# Tuning an antibody Fv against a UPF0033 domain protein

The target is a UPF0033 domain-containing protein from Alphaproteobacteria.

Target sequence: MTGNNITISLLGLKCPMPVLKANKKVKSYKSGDIINFLVDDESAPKDFEIFCETKGYKILKIQKEKFITISIKI

Starting Fv: VH: QVQLQESGPGLVKPSETLSLTCTVSGFSISSYNLHWVRQAPGKGLEWLGVIGNLGDAFYNTPFTSRLTISVDTSKNQFSLKLSSVTAADTAVYYCARQTATYFDHWGQGTLVTVSS VL: EIVLTQSPDFQSVTPKEKVTITCRASQSSQHPLHWYQQKPDQSPKLLIKHTSTLASGIPSRFSGSGSGTDFTLTINSLEAEDAATYYCQQGNNGKITFGQGTKLEIK

The predicted pose of the binder on its target:
Amino acid sequence: MTGNNITISLLGLKCPMPVLKANKKVKSYKSGDIINFLVDDESAPKDFEIFCETKGYKILKIQKEKFITISIKI
Amino acid sequence: QVQLQESGPGLVKPSETLSLTCTVSGFSISSYNLHWVRQAPGKGLEWLGVIGNLGDAFYNTPFTSRLTISVDTSKNQFSLKLSSVTAADTAVYYCARQTATYFDHWGQGTLVTVSS
Amino acid sequence: EIVLTQSPDFQSVTPKEKVTITCRASQSSQHPLHWYQQKPDQSPKLLIKHTSTLASGIPSRFSGSGSGTDFTLTINSLEAEDAATYYCQQGNNGKITFGQGTKLEIK
Repeated sequence: MTGNNITISLLGLKCPMPVLKANKKVKSYKSGDIINFLVDDESAPKDFEIFCETKGYKILKIQKEKFITISIKI
Repeated sequence: QVQLQESGPGLVKPSETLSLTCTVSGFSISSYNLHWVRQAPGKGLEWLGVIGNLGDAFYNTPFTSRLTISVDTSKNQFSLKLSSVTAADTAVYYCARQTATYFDHWGQGTLVTVSS
Repeated sequence: EIVLTQSPDFQSVTPKEKVTITCRASQSSQHPLHWYQQKPDQSPKLLIKHTSTLASGIPSRFSGSGSGTDFTLTINSLEAEDAATYYCQQGNNGKITFGQGTKLEIK
């Protein structure tokens, strides 16, 4: 009943590496999949907003706890 | 003291591979994103690519098929290889360290001439 | 991809005068714009970071301002040592872009 829901760690990467690596990683997944990226660079959410707008992906959630989780639907 | 120093041959023949090394000191290469930037004589600055602090490399669009950036953390060095060079690749090549979104330290630059 | 267009390309200026250099981005970026100074036969040097913050050791006659797509570098009371080429720089989607440069020459 469900599509893929995958978590990928981008911890330790400094701007702009999180979004650049995310772009490479999404190529292994398909439309409708949900990918949760873990980042710890405070500027990464801004990069992901533009990335998703450019690619036509939907940001589902950005949640900050110990790390930042950016959930997107591709 | 933070320092970056480019080294490599100053003359490269057309169709061959340009190979440069940047040796850094005063910081750990694994703590910063590191870039290559070039400047053709009398021209502006052109960004070539970056090697991220954890080792992934990304390249400016015109160079994706010809450019390789790599790192040797044990030597505190990162390198550039640009294949199939032409006279249009004649330039001063700089390595630069990124802090936040700007370049806070640059090497002295090394001129590479592509000529027969 | 962002294109940064500087104005003017070249300017010859009398010492003590005020100089304004502009940098216009083809689209807005979420990252701040930075300025570099490159004197003849030297590597670039960080001049202004984050649009308006002077880098360490830069004289107070330099200032930066702007937002969105329009940015300005100002030199209040130009000195002879300010003869150089000035570049703006910004990133978007992981790509780094420099303006084409503005060369200042002192009369």

The target site includes a loop, G12 to C15, and two helical stretches. One carries hydrophobic P16, M17 and L20 beside positively charged K21 and K24. The other mixes polar S43, K46 and D47 with hydrophobic I50 and F51.

Numbering is sequential along each chain and follows no antibody scheme. All structures and binding changes here are computed predictions, not measurements.

## 1. Heavy-chain G52S and F58I

If G52S and F58I are made in CDR-H2, the Fv is predicted to bind worse than the starting design. Neither version docks reliably, so contacts cannot explain the difference.

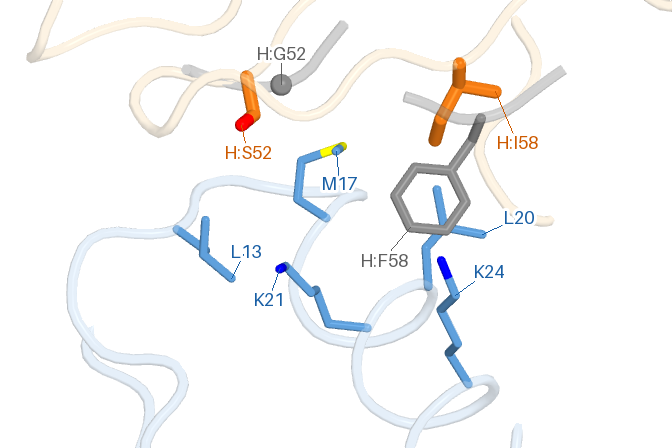
Heavy-chain G52S and F58I, with old side chains in gray, new ones in orange and target residues, including M17, L20 and K21, in blue. Only one of the repeated predictions is pictured each time, with dashes for its possible hydrogen bonds; only those that persist from model to model count as bonds in the text.

## 2. Heavy-chain A100D and light-chain N92Y

According to the structural model, heavy-chain A100D with light-chain N92Y increases binding. This variant becomes the current lead.

The Fv now takes up a defined position. In CDR-L3, light-chain Y92 rests against target I50 and hydrogen-bonds to target T54, a natural pairing for a ring tipped with a hydroxyl. Heavy-chain D100, in CDR-H3, finds no consistent partner. The tyrosine is the visible contributor, but neither mutation is tested alone.

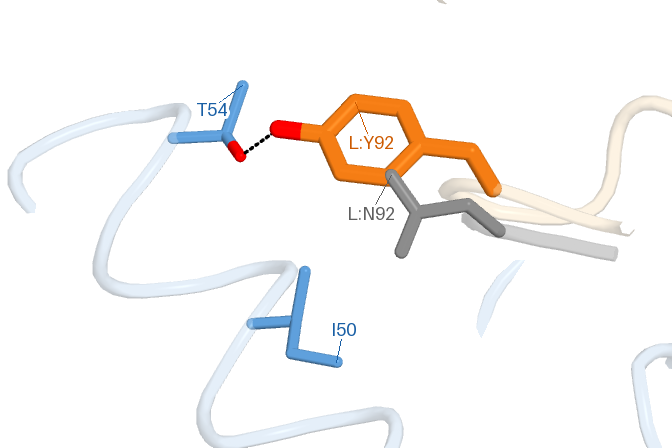
Light-chain N92Y with target I50 and T54.

## 3. Heavy-chain L54E

The Fv bearing L54E in CDR-H2 is expected to stick about as well as the current lead, which stays in place.

Leucine touches target G12 and L13, while glutamate keeps only L13. Heavy-chain N53 loses its contacts with the target loop, and light-chain N93 replaces light-chain H31 against target I50, with little net effect.

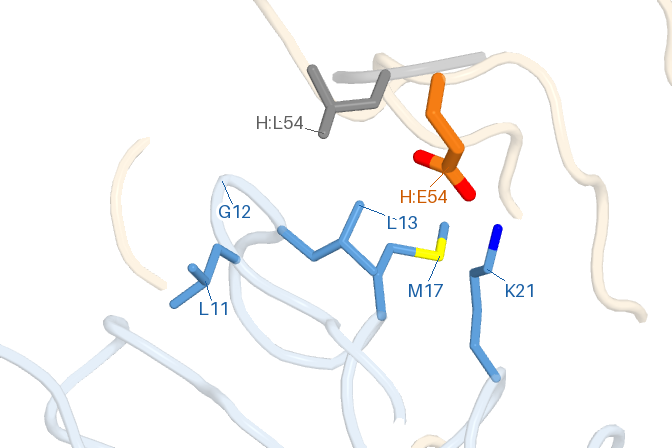
Heavy-chain L54E with target G12, L13 and K21.

## 4. Heavy-chain N53D and light-chain Y92R

Assessed with heavy-chain N53D and light-chain Y92R, the Fv underperforms the current lead in the prediction.

In the lead, heavy-chain N53 of CDR-H2 hydrogen-bonds to the target's G12 backbone and leans on K14. Aspartate lacks its hydrogen-bond donor, while the arginine puts a charge where a ring meets target I50. Either could explain why the variant has no clear binding position.

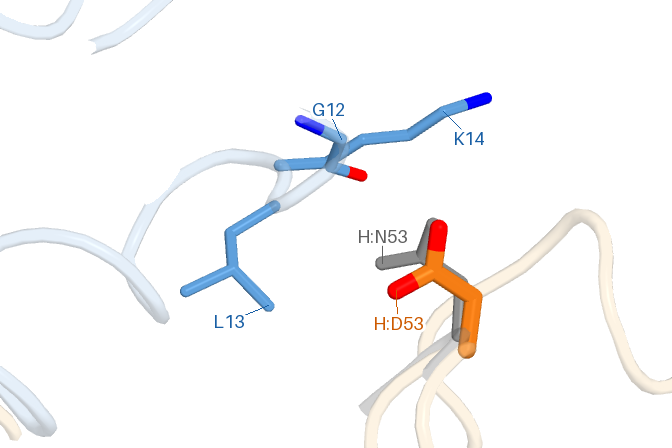
Heavy-chain N53D, overlaid on the lead's pose, with target G12, L13 and K14.

## 5. Heavy-chain N33Y

The N33Y variant is predicted to bind far worse than the current lead.

Heavy-chain N33, in CDR-H1, hydrogen-bonds to the backbone of target K14 and C15 and lies against M17. With tyrosine, the Fv cannot be placed reliably. A large ring probably does not fit so near the target backbone.

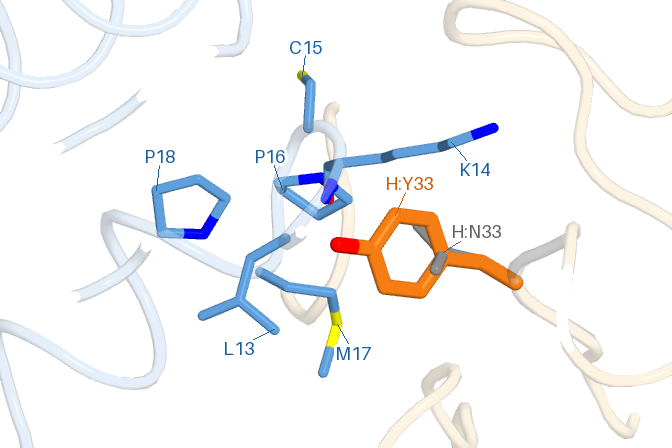
Heavy-chain N33Y, overlaid on the lead's pose, with target K14, C15 and M17.

## 6. Heavy-chain N33M

With N33M instead, the Fv is expected to bind far worse than the current lead.

Docking is again uncertain. Methionine is flexible, but it is longer than asparagine and lacks the amide, suggesting that this position needs something short and polar.

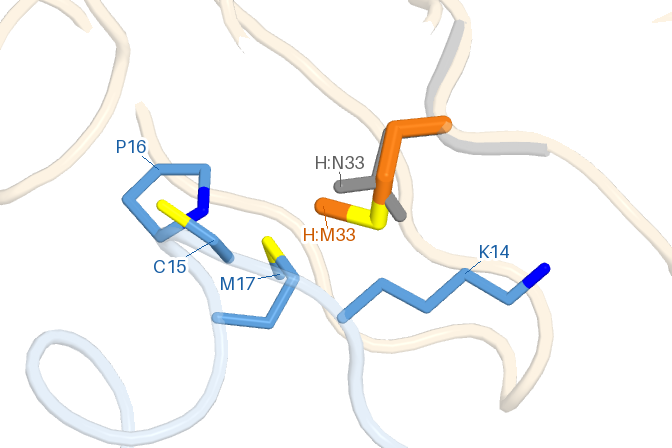
Heavy-chain N33M, overlaid on the lead's pose, with target K14 through M17.

## 7. Heavy-chain G52Q

In the model, G52Q sharply decreases binding.

The lead's glycine only grazes target M17, yet glutamine leaves the complex without a settled arrangement. Glycine may matter here for the space it leaves or the backbone shapes it allows.

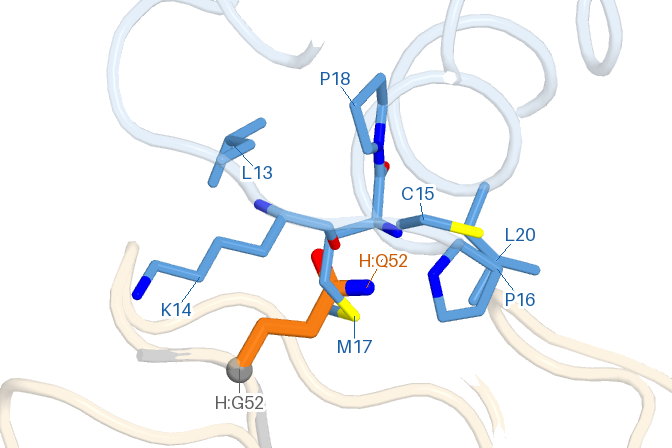
Heavy-chain G52Q, overlaid on the lead's pose, with target L13, K14 and M17.

## 8. Heavy-chain G52L and T101I

Carrying G52L and T101I, the Fv is predicted to stick far less well than the current lead.

Heavy-chain G52 brushes target M17, and heavy-chain T101 in CDR-H3 brushes target C15. Enlarging both gives no dependable pose. Crowding at position 52 would fit the serine and glutamine results, though T101I may share the blame.

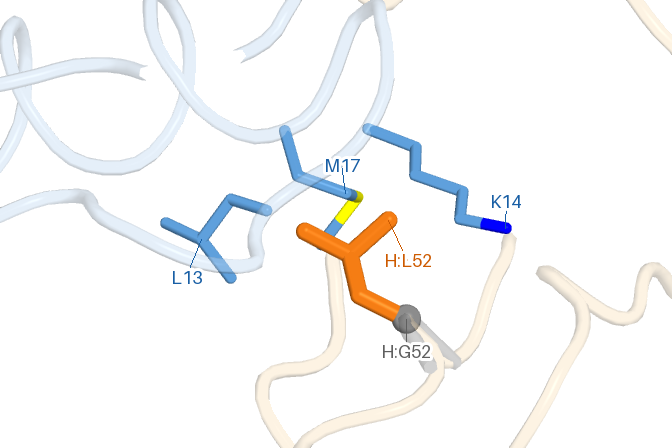
Heavy-chain G52L, overlaid on the lead's pose, with target L13, K14 and M17.

## 9. Light-chain Q30Y and Y92Q

Modelled with Q30Y and Y92Q, the Fv performs like the current lead, and neither mutation is kept.

In CDR-L1, position 30 trades a backbone hydrogen bond to target K46 for packing against K46 and I50. Light-chain Q92 still meets target I50 but loses the bond to T54, and light-chain H31 lets go of I50. The gains and losses may cancel.

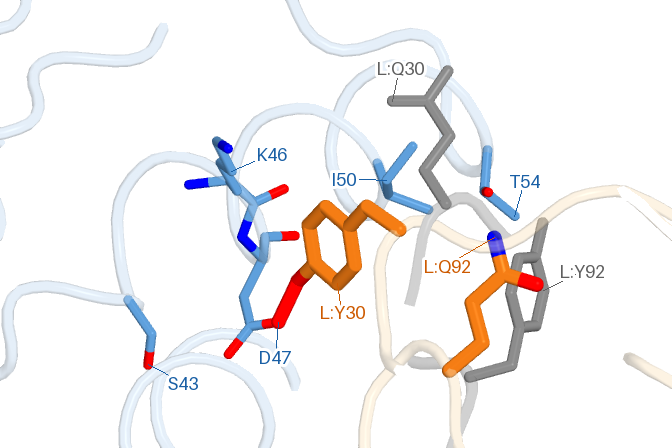
Light-chain Q30Y and Y92Q with target K46, I50 and T54.

## 10. Heavy-chain D56L

The D56L variant binds far worse than the current lead, by the model's estimate.

Heavy-chain D56, in CDR-H2, forms a salt bridge with target K21. Leucine has a similar branched shape but no charge, and the Fv loses its defined position. The charge pair looks like an anchor.

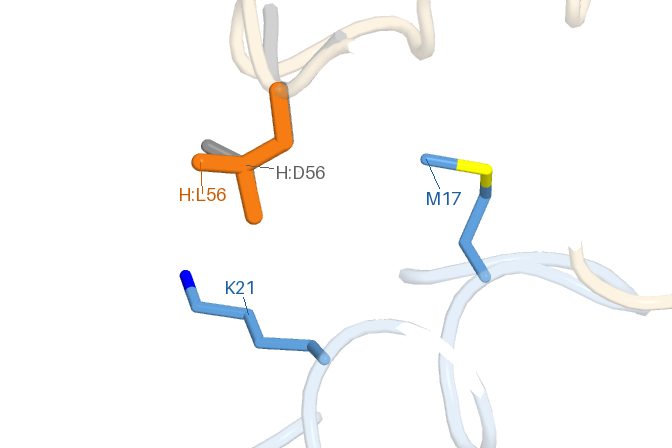
Heavy-chain D56L, overlaid on the lead's pose, with target M17 and K21.

## 11. Heavy-chain F58A and light-chain Y92A

If heavy-chain F58A and light-chain Y92A are made, predicted binding is worse than the current lead's.

Heavy-chain F58 spreads across target M17, L20, K21 and K24, while light-chain Y92 covers target I50. The alanines remove both rings, and no convincing complex forms. Lost packing is the likely cause, although the two effects cannot be separated.

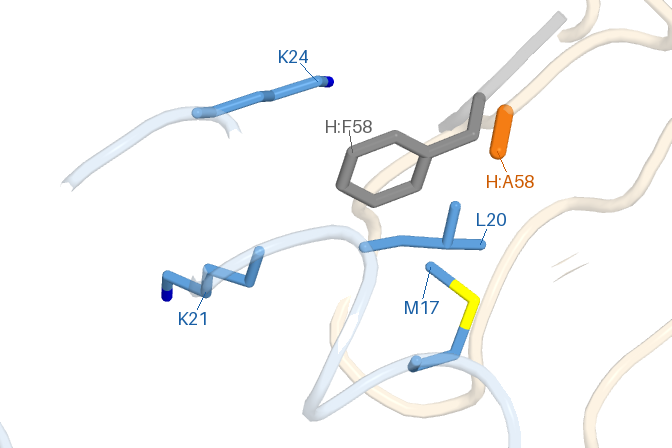
Heavy-chain F58A with target M17, L20, K21 and K24.

## 12. Heavy-chain F58I

According to the model, F58I alone greatly decreases binding.

Isoleucine is hydrophobic too, yet docking becomes unreliable. A broad, flat ring probably spans target M17, L20 and the lysines' hydrocarbon stems in a way that a shorter, branched side chain cannot.

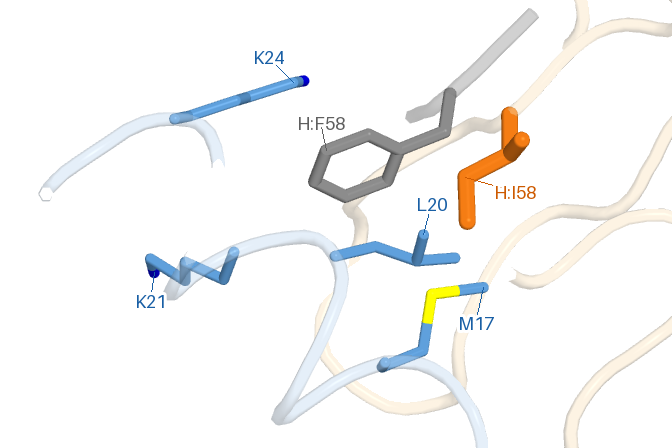
Heavy-chain F58I with target M17, L20, K21 and K24.

## 13. Heavy-chain N33L and F58Q

The Fv bearing N33L and F58Q is expected to stick far worse than the current lead.

Leucine removes the amide that bonds to the target loop, and glutamine removes the ring that covers the helix. The variant has no clear pose, consistent with earlier results at both positions.

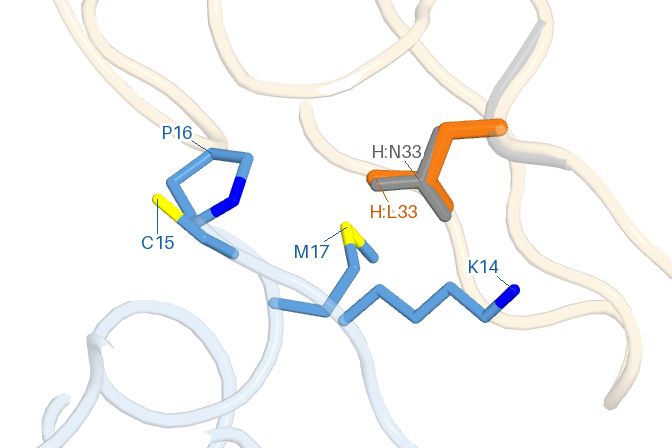
Heavy-chain N33L, overlaid on the lead's pose, with target K14 through M17.

## 14. Heavy-chain N53K

Assessed with N53K, the Fv far outperforms the current lead in predicted binding and takes its place.

Asparagine contacts target G12 and K14, whereas lysine has no lasting target contact. The pose shifts: light-chain H31 gains packing against target S43 and D47, and light-chain N93 gains a backbone hydrogen bond to D47. Heavy-chain S31 and N33 lose their hydrogen bonds to the target loop. The benefit seems to come from this repositioning, though the contacts do not show why lysine causes it.

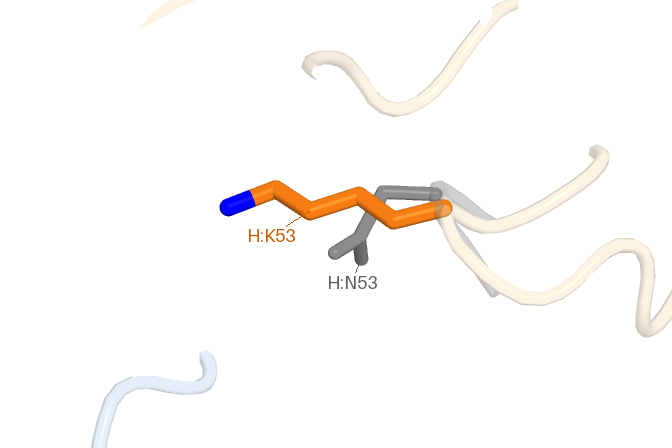
Heavy-chain N53K, with the old binder overlaid on the new pose and no target residue near enough to draw.

## 15. Heavy-chain N33D and L54E

The variant with N33D and L54E is predicted to bind far better, and it becomes the current lead.

Heavy-chain D33 stays short and polar and preserves the packing against target M17. At heavy-chain position 54, leucine's glancing contact with target K21 becomes a glutamate salt bridge, joining the one from heavy-chain D56.

L54E makes little difference in trial 3, so its value may depend on the shifted pose. N33D could also contribute, since the two arrive together.

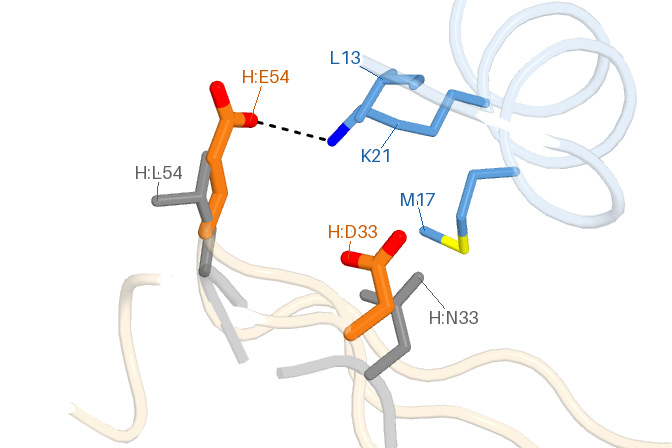
Heavy-chain N33D and L54E with target L13, M17 and K21.

## 16. Light-chain H31S and Y92T

If H31S and Y92T are made, the Fv is expected to bind about equally well, so the current lead stands.

Light-chain H31, in CDR-L1, sits against target C15, S43 and D47 and hydrogen-bonds to D47, while light-chain Y92 meets target I50. Their smaller replacements only skim this surface. Neighbors may compensate: light-chain N93 gains packing against target F51 and a hydrogen bond to T54, and light-chain Q30 swaps its backbone bond to target S43 for contact with K46.

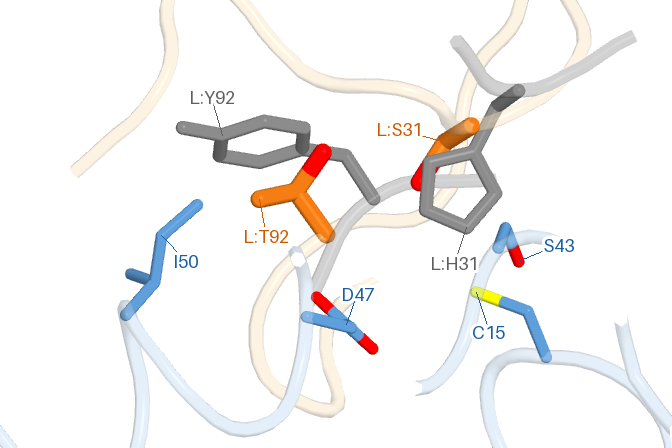
Light-chain H31S and Y92T with target C15, S43, D47 and I50.

## What this target wants

The best design comes from trial 15 and carries heavy-chain N33D, N53K, L54E and A100D, plus light-chain N92Y. Its interface is modelled with confidence, and its predicted binding is far better than the start's.

Final Fv: VH: QVQLQESGPGLVKPSETLSLTCTVSGFSISSYDLHWVRQAPGKGLEWLGVIGKEGDAFYNTPFTSRLTISVDTSKNQFSLKLSSVTAADTAVYYCARQTDTYFDHWGQGTLVTVSS VL: EIVLTQSPDFQSVTPKEKVTITCRASQSSQHPLHWYQQKPDQSPKLLIKHTSTLASGIPSRFSGSGSGTDFTLTINSLEAEDAATYYCQQGYNGKITFGQGTKLEIK

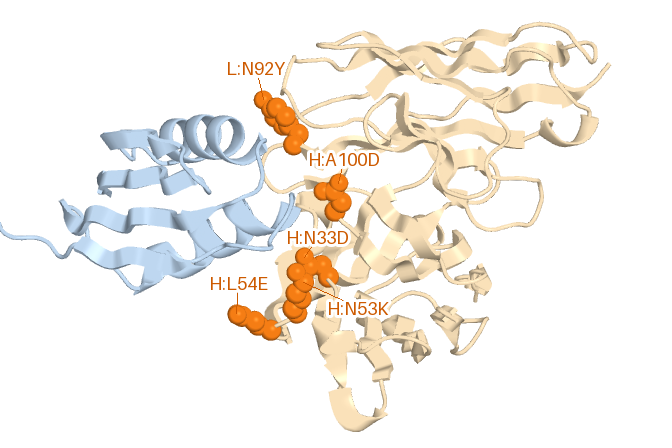
The final complex, with the target in pale blue, the binder in pale orange and side chains that differ from the start as orange spheres.

The predictions favor a heavy-chain grip on the target helix around M17 and K21. That means an aromatic ring at heavy-chain 58, an acid at 56 and probably another at 54 facing target K21, a short polar residue at 33, and glycine at 52. Lysine is favored at heavy-chain 53, apparently for its effect on the pose.

Around this core, heavy-chain V50 meets target M17, heavy-chain H35 and light-chain I96 meet target P16, and heavy-chain Q98 and T101 hold the target loop. Light-chain positions 30, 31, 92 and 93 cover the target helix around D47 and I50, where several combinations of aromatic and neutral polar side chains fare similarly.

In the heavy chain, the predictions argue against bulky or hydrophobic residues at 33, added bulk at 52, losing the charge at 56 and losing the ring at 58.